A tryptophan in one of the target's loops is the most distinctive residue of this site, lying beside a helical surface that mixes hydrophobic and charged side chains. The target is a bacterial DUF2203 domain-containing protein, and the binder was a helical minibinder of 87 residues. All structures and all gains or losses in binding were computed, and none was checked by experiment.

Target sequence: MDHEDLVIFKRMFTPQQANKRLPLVKKIVGEIIEKGQLIRKKLNQSEVDDELRQECAGLEAEINTLMNELEELGCFYKDWNFTIGLVDFPAVINGQKVFLCWRSDESFIRWYHPIEEGYASRKLIPENLLDD

Starting binder: KKKKKKEVIKELLSMLKKGKKNKDKKIIMLALFMFRNVFANDKDSPEAVKMAEKIKRYVNQNFGDYDDLIDELIELLEKELEELEKE

Co-folded model of the target and the binder:
Amino acid sequence: MDHEDLVIFKRMFTPQQANKRLPLVKKIVGEIIEKGQLIRKKLNQSEVDDELRQECAGLEAEINTLMNELEELGCFYKDWNFTIGLVDFPAVINGQKVFLCWRSDESFIRWYHPIEEGYASRKLIPENLLDD
Amino acid sequence: KKKKKKEVIKELLSMLKKGKKNKDKKIIMLALFMFRNVFANDKDSPEAVKMAEKIKRYVNQNFGDYDDLIDELIELLEKELEELEKE
């Protein structure tokens, strides 16, 4: 077991616990996406100056702070395209360490995937684990 | 132009080297995003376009280990910067 795995799975969630955090997580992810889209917009401008570079560096620092806030809540930002937002929550399902997987356009967390895989491999969380 | 490209490359190299040294996946994620936005359609640098496509496939596969990819990108960017500084 790696030291990095111990840090990632230091906080584990049930589906109910992760869904309870979701309103705050939604807000943070929205800010990350907004700032990422702003970086994209600035980088697509044709004019060159040092101010553009500094503005992007400022936005990246803000995004990094927001990603740290998610990690303090125990979850991890995973959308490398900064388009819609994807968050993984460490969990255990059927005795296996997994990530609960939420995309920001989904009303609640209902998917998971093995730790060695990702979004494309996600499966539905068993209904009995989603019960209130 | 070339001045904007130089400044972006310098920033990207700083982010990638810091991210690699500190094992900071967050700054790496941002560097790859920024690289793709600047270089994915750069007709003056076919190698950068190819790298952007490789990164896109890597990111879409949700791959967890990207050390070799980061090293390739750093090498490419150092080459690009060296070429731009010659003239």

At the start, the binder's second helix lay across the middle of the site, reaching from the target's Leu43 to that tryptophan, Trp80, and on to Glu71. Its first helix ran past the target's Gln45 to Asp50 loop and Arg53. Each step was compared with the parent sequence, meaning the best design up to that point. All changes are in the binder.

## Step 1: position 30

L30I was computed to be favorable. Leu30 had rested against the target's Glu60, Ile63 and Phe82, and isoleucine kept the first two. Nearby, the binder's Lys26 gained contact with target Asn64, Ile27 with Glu60, and Met34 with Ile39. The differently branched side chain may have let the whole helix settle more closely. Ile30 was carried forward.

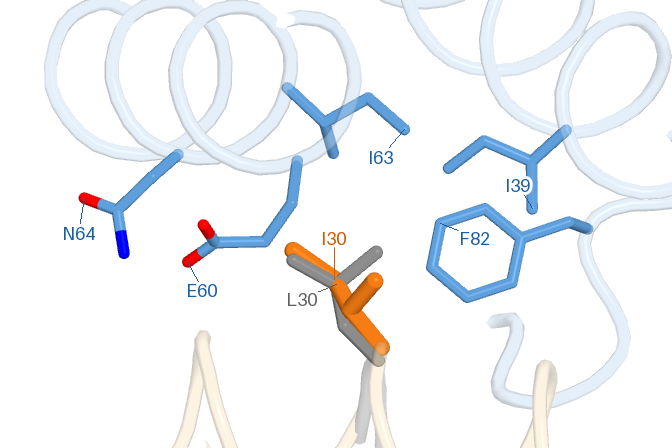
L30I near target Glu60, Ile63 and Phe82, with the old side chain in gray, the new one in orange and target residues in blue. In every panel, a dashed line is a polar contact in that particular model; the text counts only contacts that most of the models share.

## Step 2: positions 26, 34 and 62

K26H+M34F+N62L was predicted to impair binding severely, and no reliable placement of the binder emerged. Lys26 had made a hydrogen bond to target Asn68 and a salt bridge to Glu71, Met34 had lain against Ile39 and Leu43, and Asn62 had only grazed Gly118. A short, mostly neutral histidine would struggle to replace that lysine, though any of the changes could have been responsible.

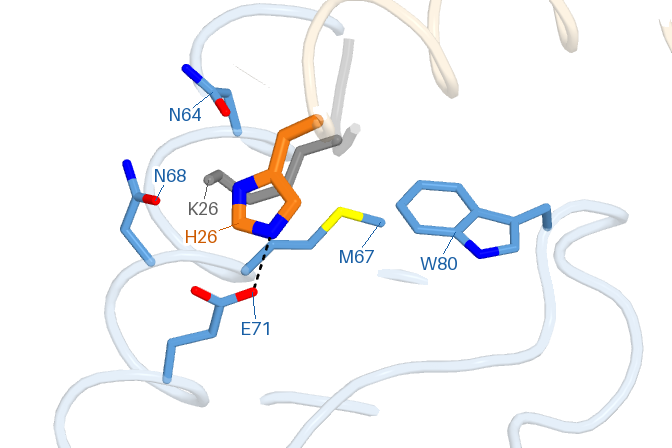
K26H beside target Asn64, Met67, Asn68 and Glu71.

## Step 3: positions 29 and 31

M29A+A31G was inferior by the score. Met29 had touched the target's Tyr77 and Trp80, whereas alanine reached only Trp80, and the binder's Leu32 lost its contact with that ring. Position 31 had no lasting target contact either way, but glycine tends to loosen a helix. Thinner packing and a weaker helix were both plausible costs.

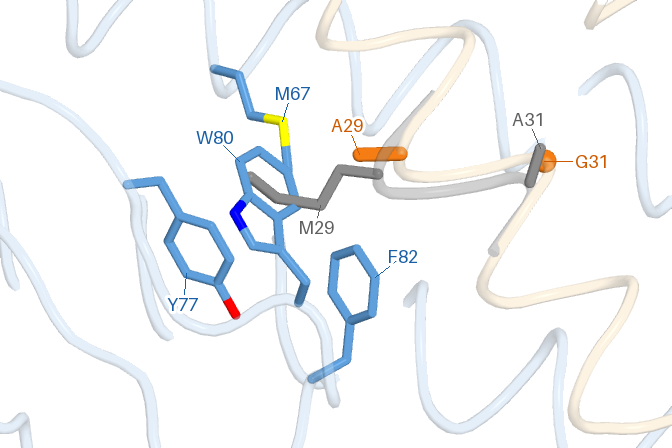
M29A+A31G with target Tyr77, Trp80 and Phe82.

## Step 4: positions 26, 27 and 66

With K26L+I27L+Y66I, predicted affinity decreased sharply and the binding mode became uncertain. Leucine at 26 could form neither the hydrogen bond to target Asn68 nor the salt bridge to Glu71. However, Ile27 had also been touching target Glu60, and Tyr66 had been against Trp80, so the loss could not be assigned to one position.

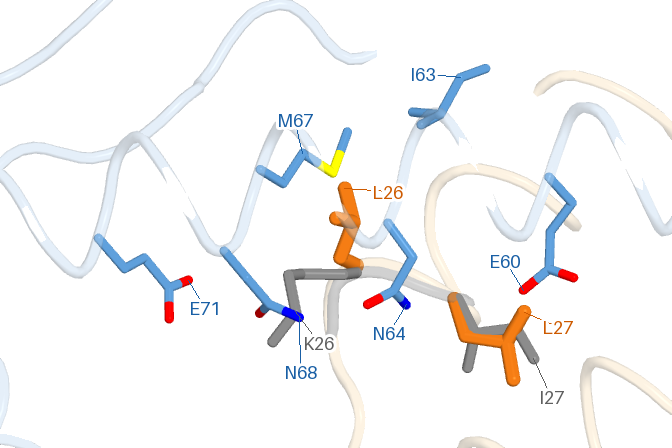
K26L+I27L laid onto the parent's pose, near target Glu60, Asn64, Asn68 and Glu71.

## Step 5: positions 37 and 59

N37W+V59A was computed to be strongly unfavorable, leaving no dependable model of the complex. Asn37 had sat against target Arg40, and Val59 against Trp80. Tryptophan may have been too bulky for the first spot, or alanine too small for the second.

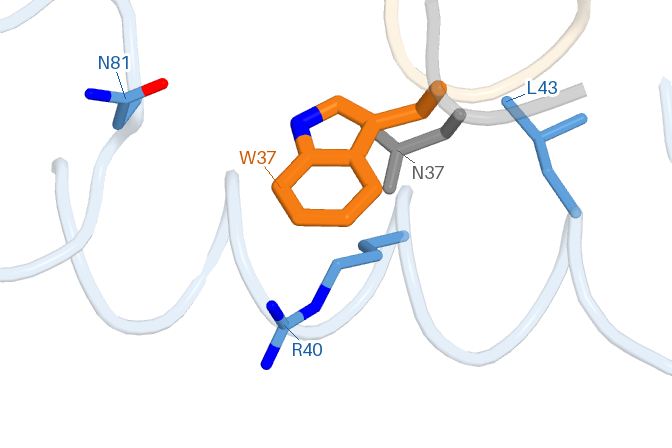
N37W beside target Arg40, Leu43 and Asn81.

## Step 6: position 7

E7R alone was far inferior by the score, and the binder could not be placed with confidence. Glu7 had only brushed target Arg53. Putting another positive charge near that arginine may have hurt in this parent sequence, but so light a contact did not explain so large a loss.

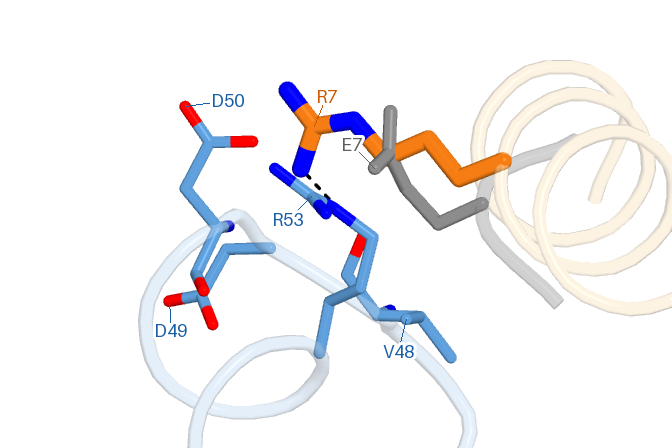
E7R with target Val48, Asp49, Asp50 and Arg53.

## Step 7: position 27

I27V left predicted affinity essentially unchanged. Ile27 had leaned on target Glu60, while the shorter valine just skimmed Glu60 and Asn64. The extra methyl group apparently mattered little, and the parent sequence kept isoleucine.

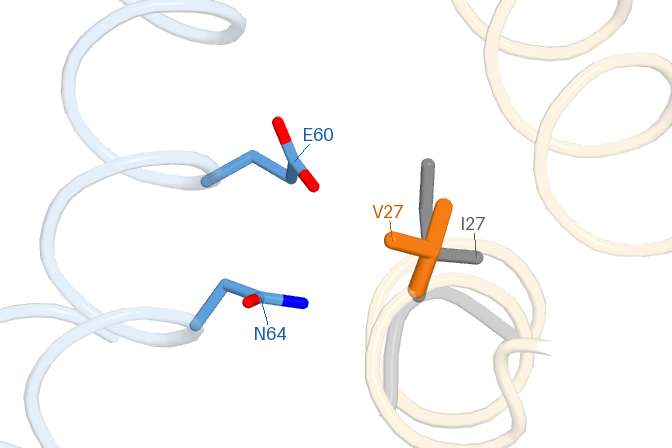
I27V next to target Glu60 and Asn64.

## Step 8: positions 3, 34 and 62

K3V+M34A+N62L was predicted to impair binding greatly, with no trustworthy pose. Lys3 and Asn62 had made only glancing contacts, with target Asp50 and Gly118 respectively. Met34 had covered the hydrophobic Ile39 and Leu43, making its truncation a natural suspect. Yet N62L had also been present in step 2 and could not be cleared.

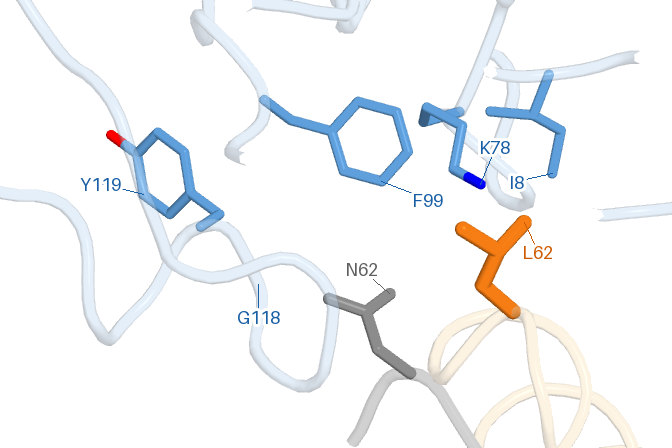
N62L laid onto the parent's pose, near target Lys78, Gly118 and Tyr119.

## Step 9: position 29

For M29I, predicted affinity decreased steeply and no convincing complex was found. Met29 had lain against the target's Tyr77 and Trp80. Isoleucine is also hydrophobic, but it branches next to the backbone and lacks methionine's flexible reach. Since the alanine variant of step 3 had at least stayed docked, awkward shape seemed a likelier cause than lost contact area alone.

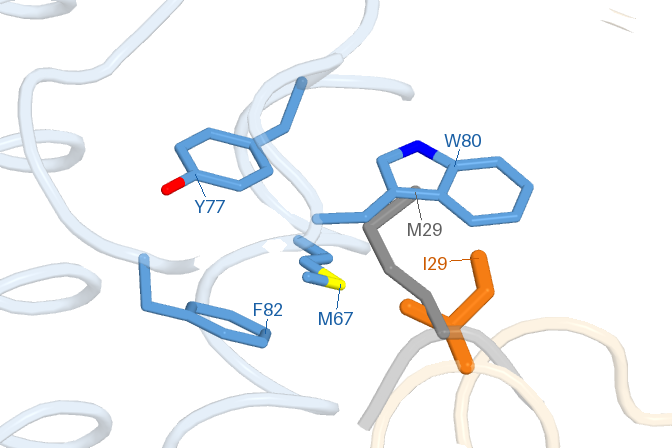
M29I among target Met67, Tyr77, Trp80 and Phe82.

## Step 10: positions 14, 26 and 59

S14N+K26R+V59I was superior by the score and became the parent sequence. Arg26 preserved lysine's bonds to target Asn68 and Glu71, added hydrogen bonds to Asn64 and the Met67 backbone, and reached Trp80. A guanidinium group can donate hydrogen bonds in several directions, which suits this cluster of acceptors. Asn14 grazed target Arg53 just as serine had, and Ile59 touched Trp80 more lightly than valine. The contacts pointed to Arg26, although it was not tested alone.

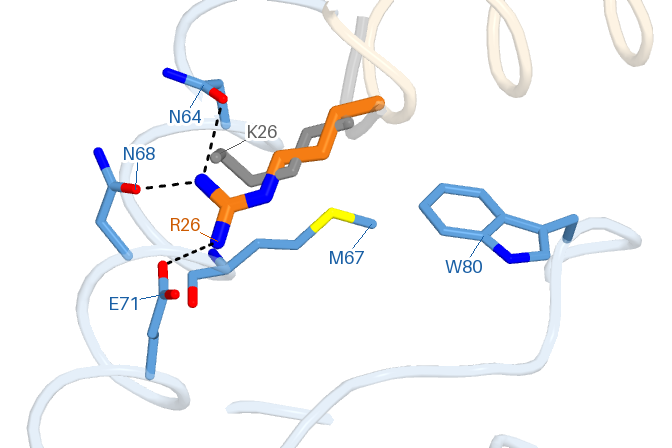
K26R with target Asn64, Met67, Asn68, Glu71 and Trp80.

## Step 11: positions 4, 37 and 64

K4N+N37V+G64P was computed to be highly unfavorable, and the pose could no longer be resolved. Lys4 had donated hydrogen bonds to the backbone of target Leu43 and Gln45. Asn37 had bonded to target Arg40, which a valine side chain cannot do. The binder's Gly64 had no regular target contact, but proline there could have strained its loop.

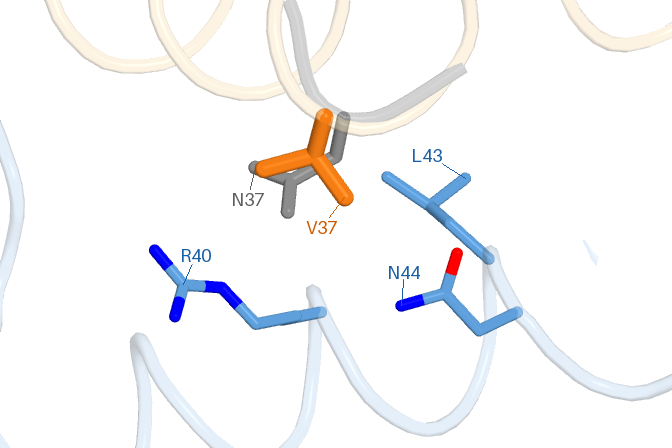
N37V laid onto the parent's pose, beside target Arg40, Leu43 and Asn44.

## Step 12: positions 4 and 10

K4M+K10N was predicted to impair binding markedly. Met4 lay against target Glu47 and Val48, but could not reproduce lysine's hydrogen bonds to the Leu43 and Gln45 backbone. Asn10 gave up a faint contact with target Arg53. The binder's Val8 also left Leu43, and Met34 left Ile39 and Cys56, suggesting that Lys4 had helped hold this end of the interface together.

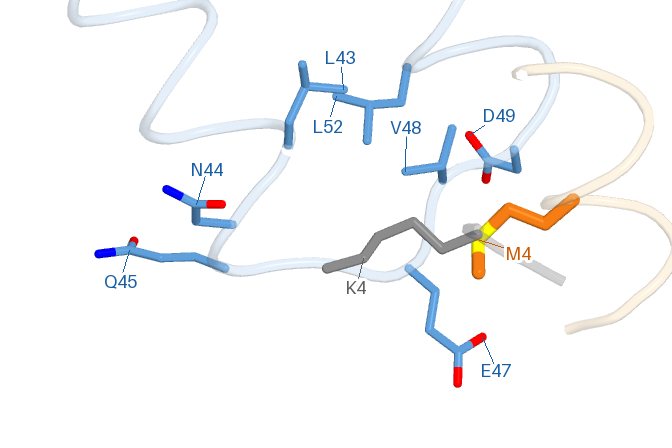
K4M near target Leu43, Gln45, Glu47 and Val48.

## Step 13: positions 7, 26 and 30

E7P+R26S+I30P proved far inferior by the score, with no credible docked arrangement. Glu7 had been against target Arg53, Ile30 against Glu60 and Ile63, and Arg26 within its polar network. Serine was probably too short for that network, and the prolines fell inside both main binding helices, where they would break backbone hydrogen bonds.

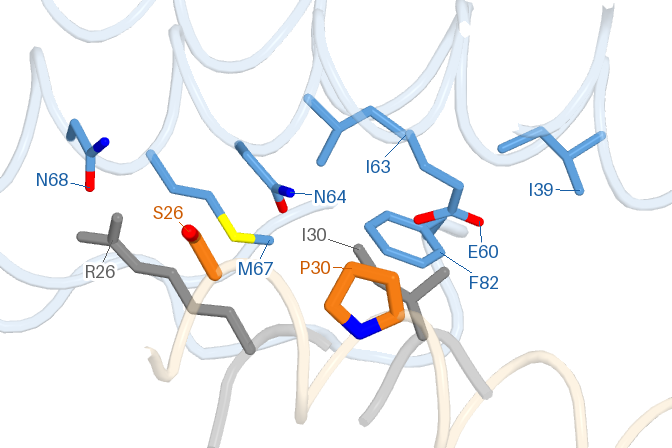
R26S+I30P with target Glu60, Ile63, Asn64 and Asn68.

## Step 14: positions 4 and 27

Predicted affinity decreased heavily with K4N+I27S. Asn4 still bonded to the target backbone, but at Ser46 and Val48 instead of Leu43 and Gln45, and Ser27 scarcely reached Glu60. The binder's Glu7 and Glu11 lost their packing against target Arg53, and Val8 left Leu43. The shorter residue at 4 may have repositioned the first helix, though the serine could have contributed.

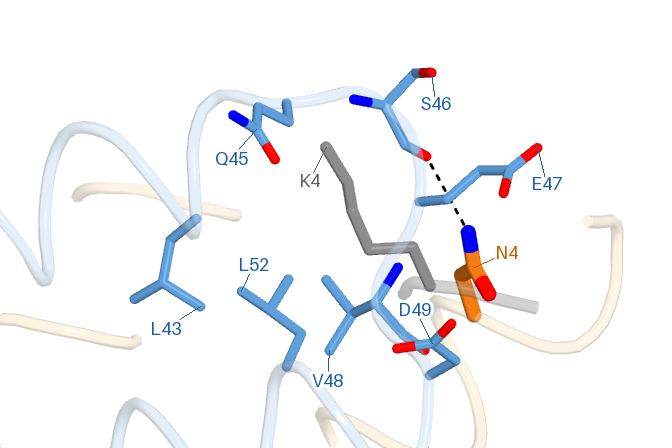
K4N beside target Leu43, Gln45, Ser46 and Val48.

## Step 15: positions 10, 30 and 36

K10D+I30F+R36H was computed to be unfavorable. Phe30 added target Asn64 to its contacts with Glu60 and Ile63, but the binder shifted as a whole, perhaps to accommodate the ring. His36 only grazed target Asn81, to which Arg36 had hydrogen bonded, and Asp10 lost lysine's light touch on Arg53. A larger footprint at position 30 did not translate into a better design here.

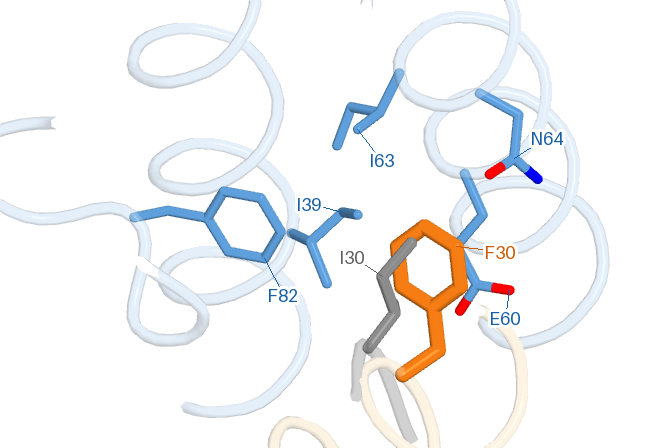
I30F among target Glu60, Ile63, Asn64 and Phe82.

## Step 16: positions 11 and 15

With E11L+M15Y, predicted affinity increased, and both changes were kept. Glu11 had formed a salt bridge with target Arg53. Leucine gave that up and nestled against Leu52, Arg53 and Cys56. Met15 had hardly reached target Glu60, whereas Tyr15 hydrogen bonded to the backbone of Cys56 and Ala57. Exposed salt bridges compete with water and often contribute little, so hydrophobic packing plus the new hydrogen bonds plausibly outweighed the loss.

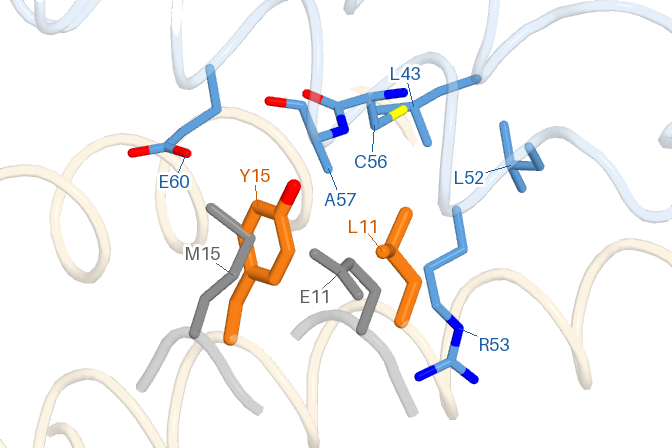
E11L+M15Y against target Leu52, Arg53, Cys56 and Ala57.

## Step 17: positions 7, 37 and 60

E7R+N37S+N60A was predicted to improve binding and became the parent sequence. Glu7 had just skimmed target Val48, while Arg7 lay along Val48 and Asp49 and formed a salt bridge with Asp50. Asn37 had merely rested on target Arg40 in the parent sequence. Ser37 hydrogen bonded to it and, through its own backbone, to Asn44. The binder's position 60 made no persistent target contact before or after.

E7R by itself had fared very poorly in step 6. The intervening changes, such as Leu11 and Tyr15, may have positioned the helix so that arginine could reach Asp50, or its companions here may have supplied the gain.

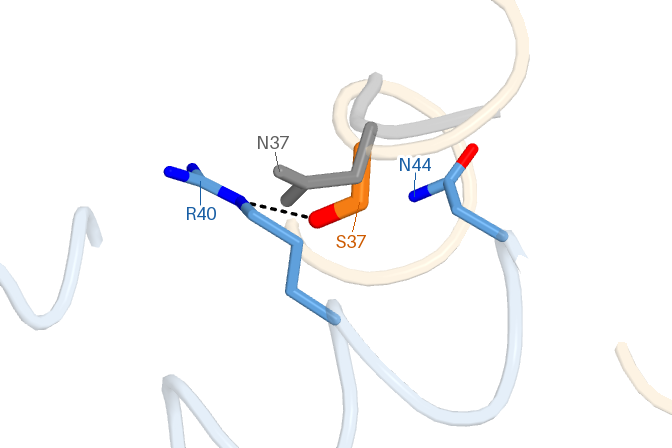
N37S with target Arg40 and Asn44.

## Step 18: positions 26, 27 and 33

R26M+I27M+F33Q was computed to be very unfavorable and yielded no reliable pose. Methionine could not supply Arg26's bonds to target Asn64, Asn68 and Glu71. Glutamine removed the ring that had sat among target Gly36, Arg40, Asn81 and Phe82, and Ile27's contact with Glu60 was also at stake. The losses at 26 and 33 looked the most serious, but were not separated.

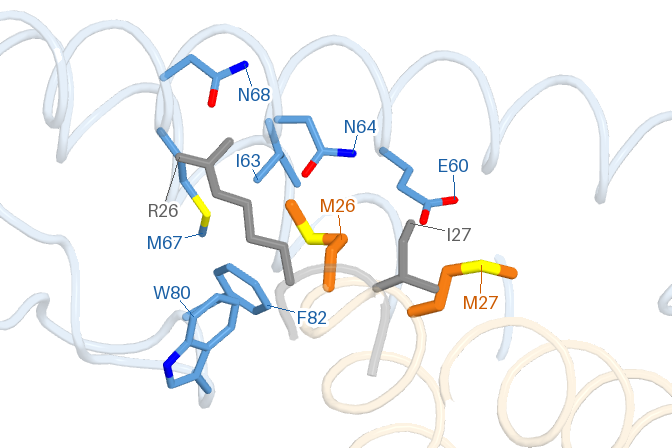
R26M+I27M near target Glu60, Asn64, Met67 and Asn68.

## The resulting design

The best design came from step 17. It carried E7R+E11L+S14N+M15Y+K26R+L30I+N37S+V59I+N60A, was far superior to the start by the score, and had a confidently predicted interface.

Final binder: KKKKKKRVIKLLLNYLKKGKKNKDKRIIMIALFMFRSVFANDKDSPEAVKMAEKIKRYIAQNFGDYDDLIDELIELLEKELEELEKE

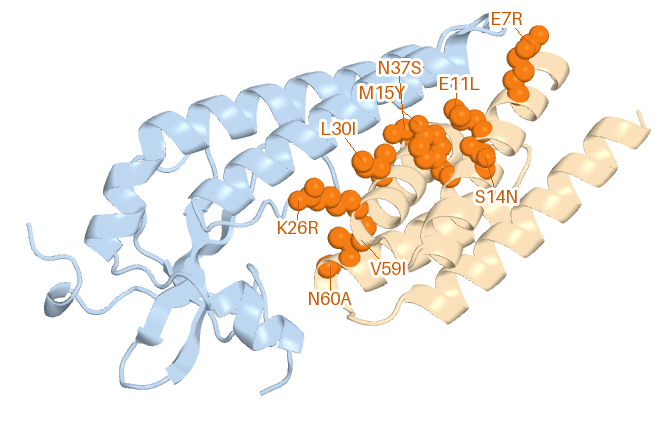
The whole final complex, with the target in pale blue, the binder in pale orange and side chains that differ from the start as orange spheres.

## What this target wants

The predictions favored a hydrophobic center flanked by long, basic side chains. At one end, binder position 26 suited lysine or arginine facing target Asn64, Asn68 and Glu71. At the other, Lys4 bonded to the backbone of target Leu43 and Gln45. Every variant that lost the positive charge at either position fared much worse, although each carried other changes too.

In the center, the favored arrangement had flexible Met29 against target Trp80, isoleucine rather than leucine at 30, aromatic Phe33 beside target Gly36 and Phe82, and Met34 over Ile39 and Leu43. Arg36 and a small polar residue at 37 supplied hydrogen bonds to target Asn81 and Arg40, while position 27 accepted isoleucine or valine. On the first helix, the predictions favored Leu11 against target Leu52 and Cys56 together with Tyr15 bonding to the target backbone. Arg7 paired with target Asp50, but only in the later background.

The clearest thing to avoid was isoleucine at 29. Variants with bulky rings at 30, 34 or 37, alanine at 29 or 34, or proline or glycine within the binding helices were also disfavored, though only in combinations that left each change's share uncertain.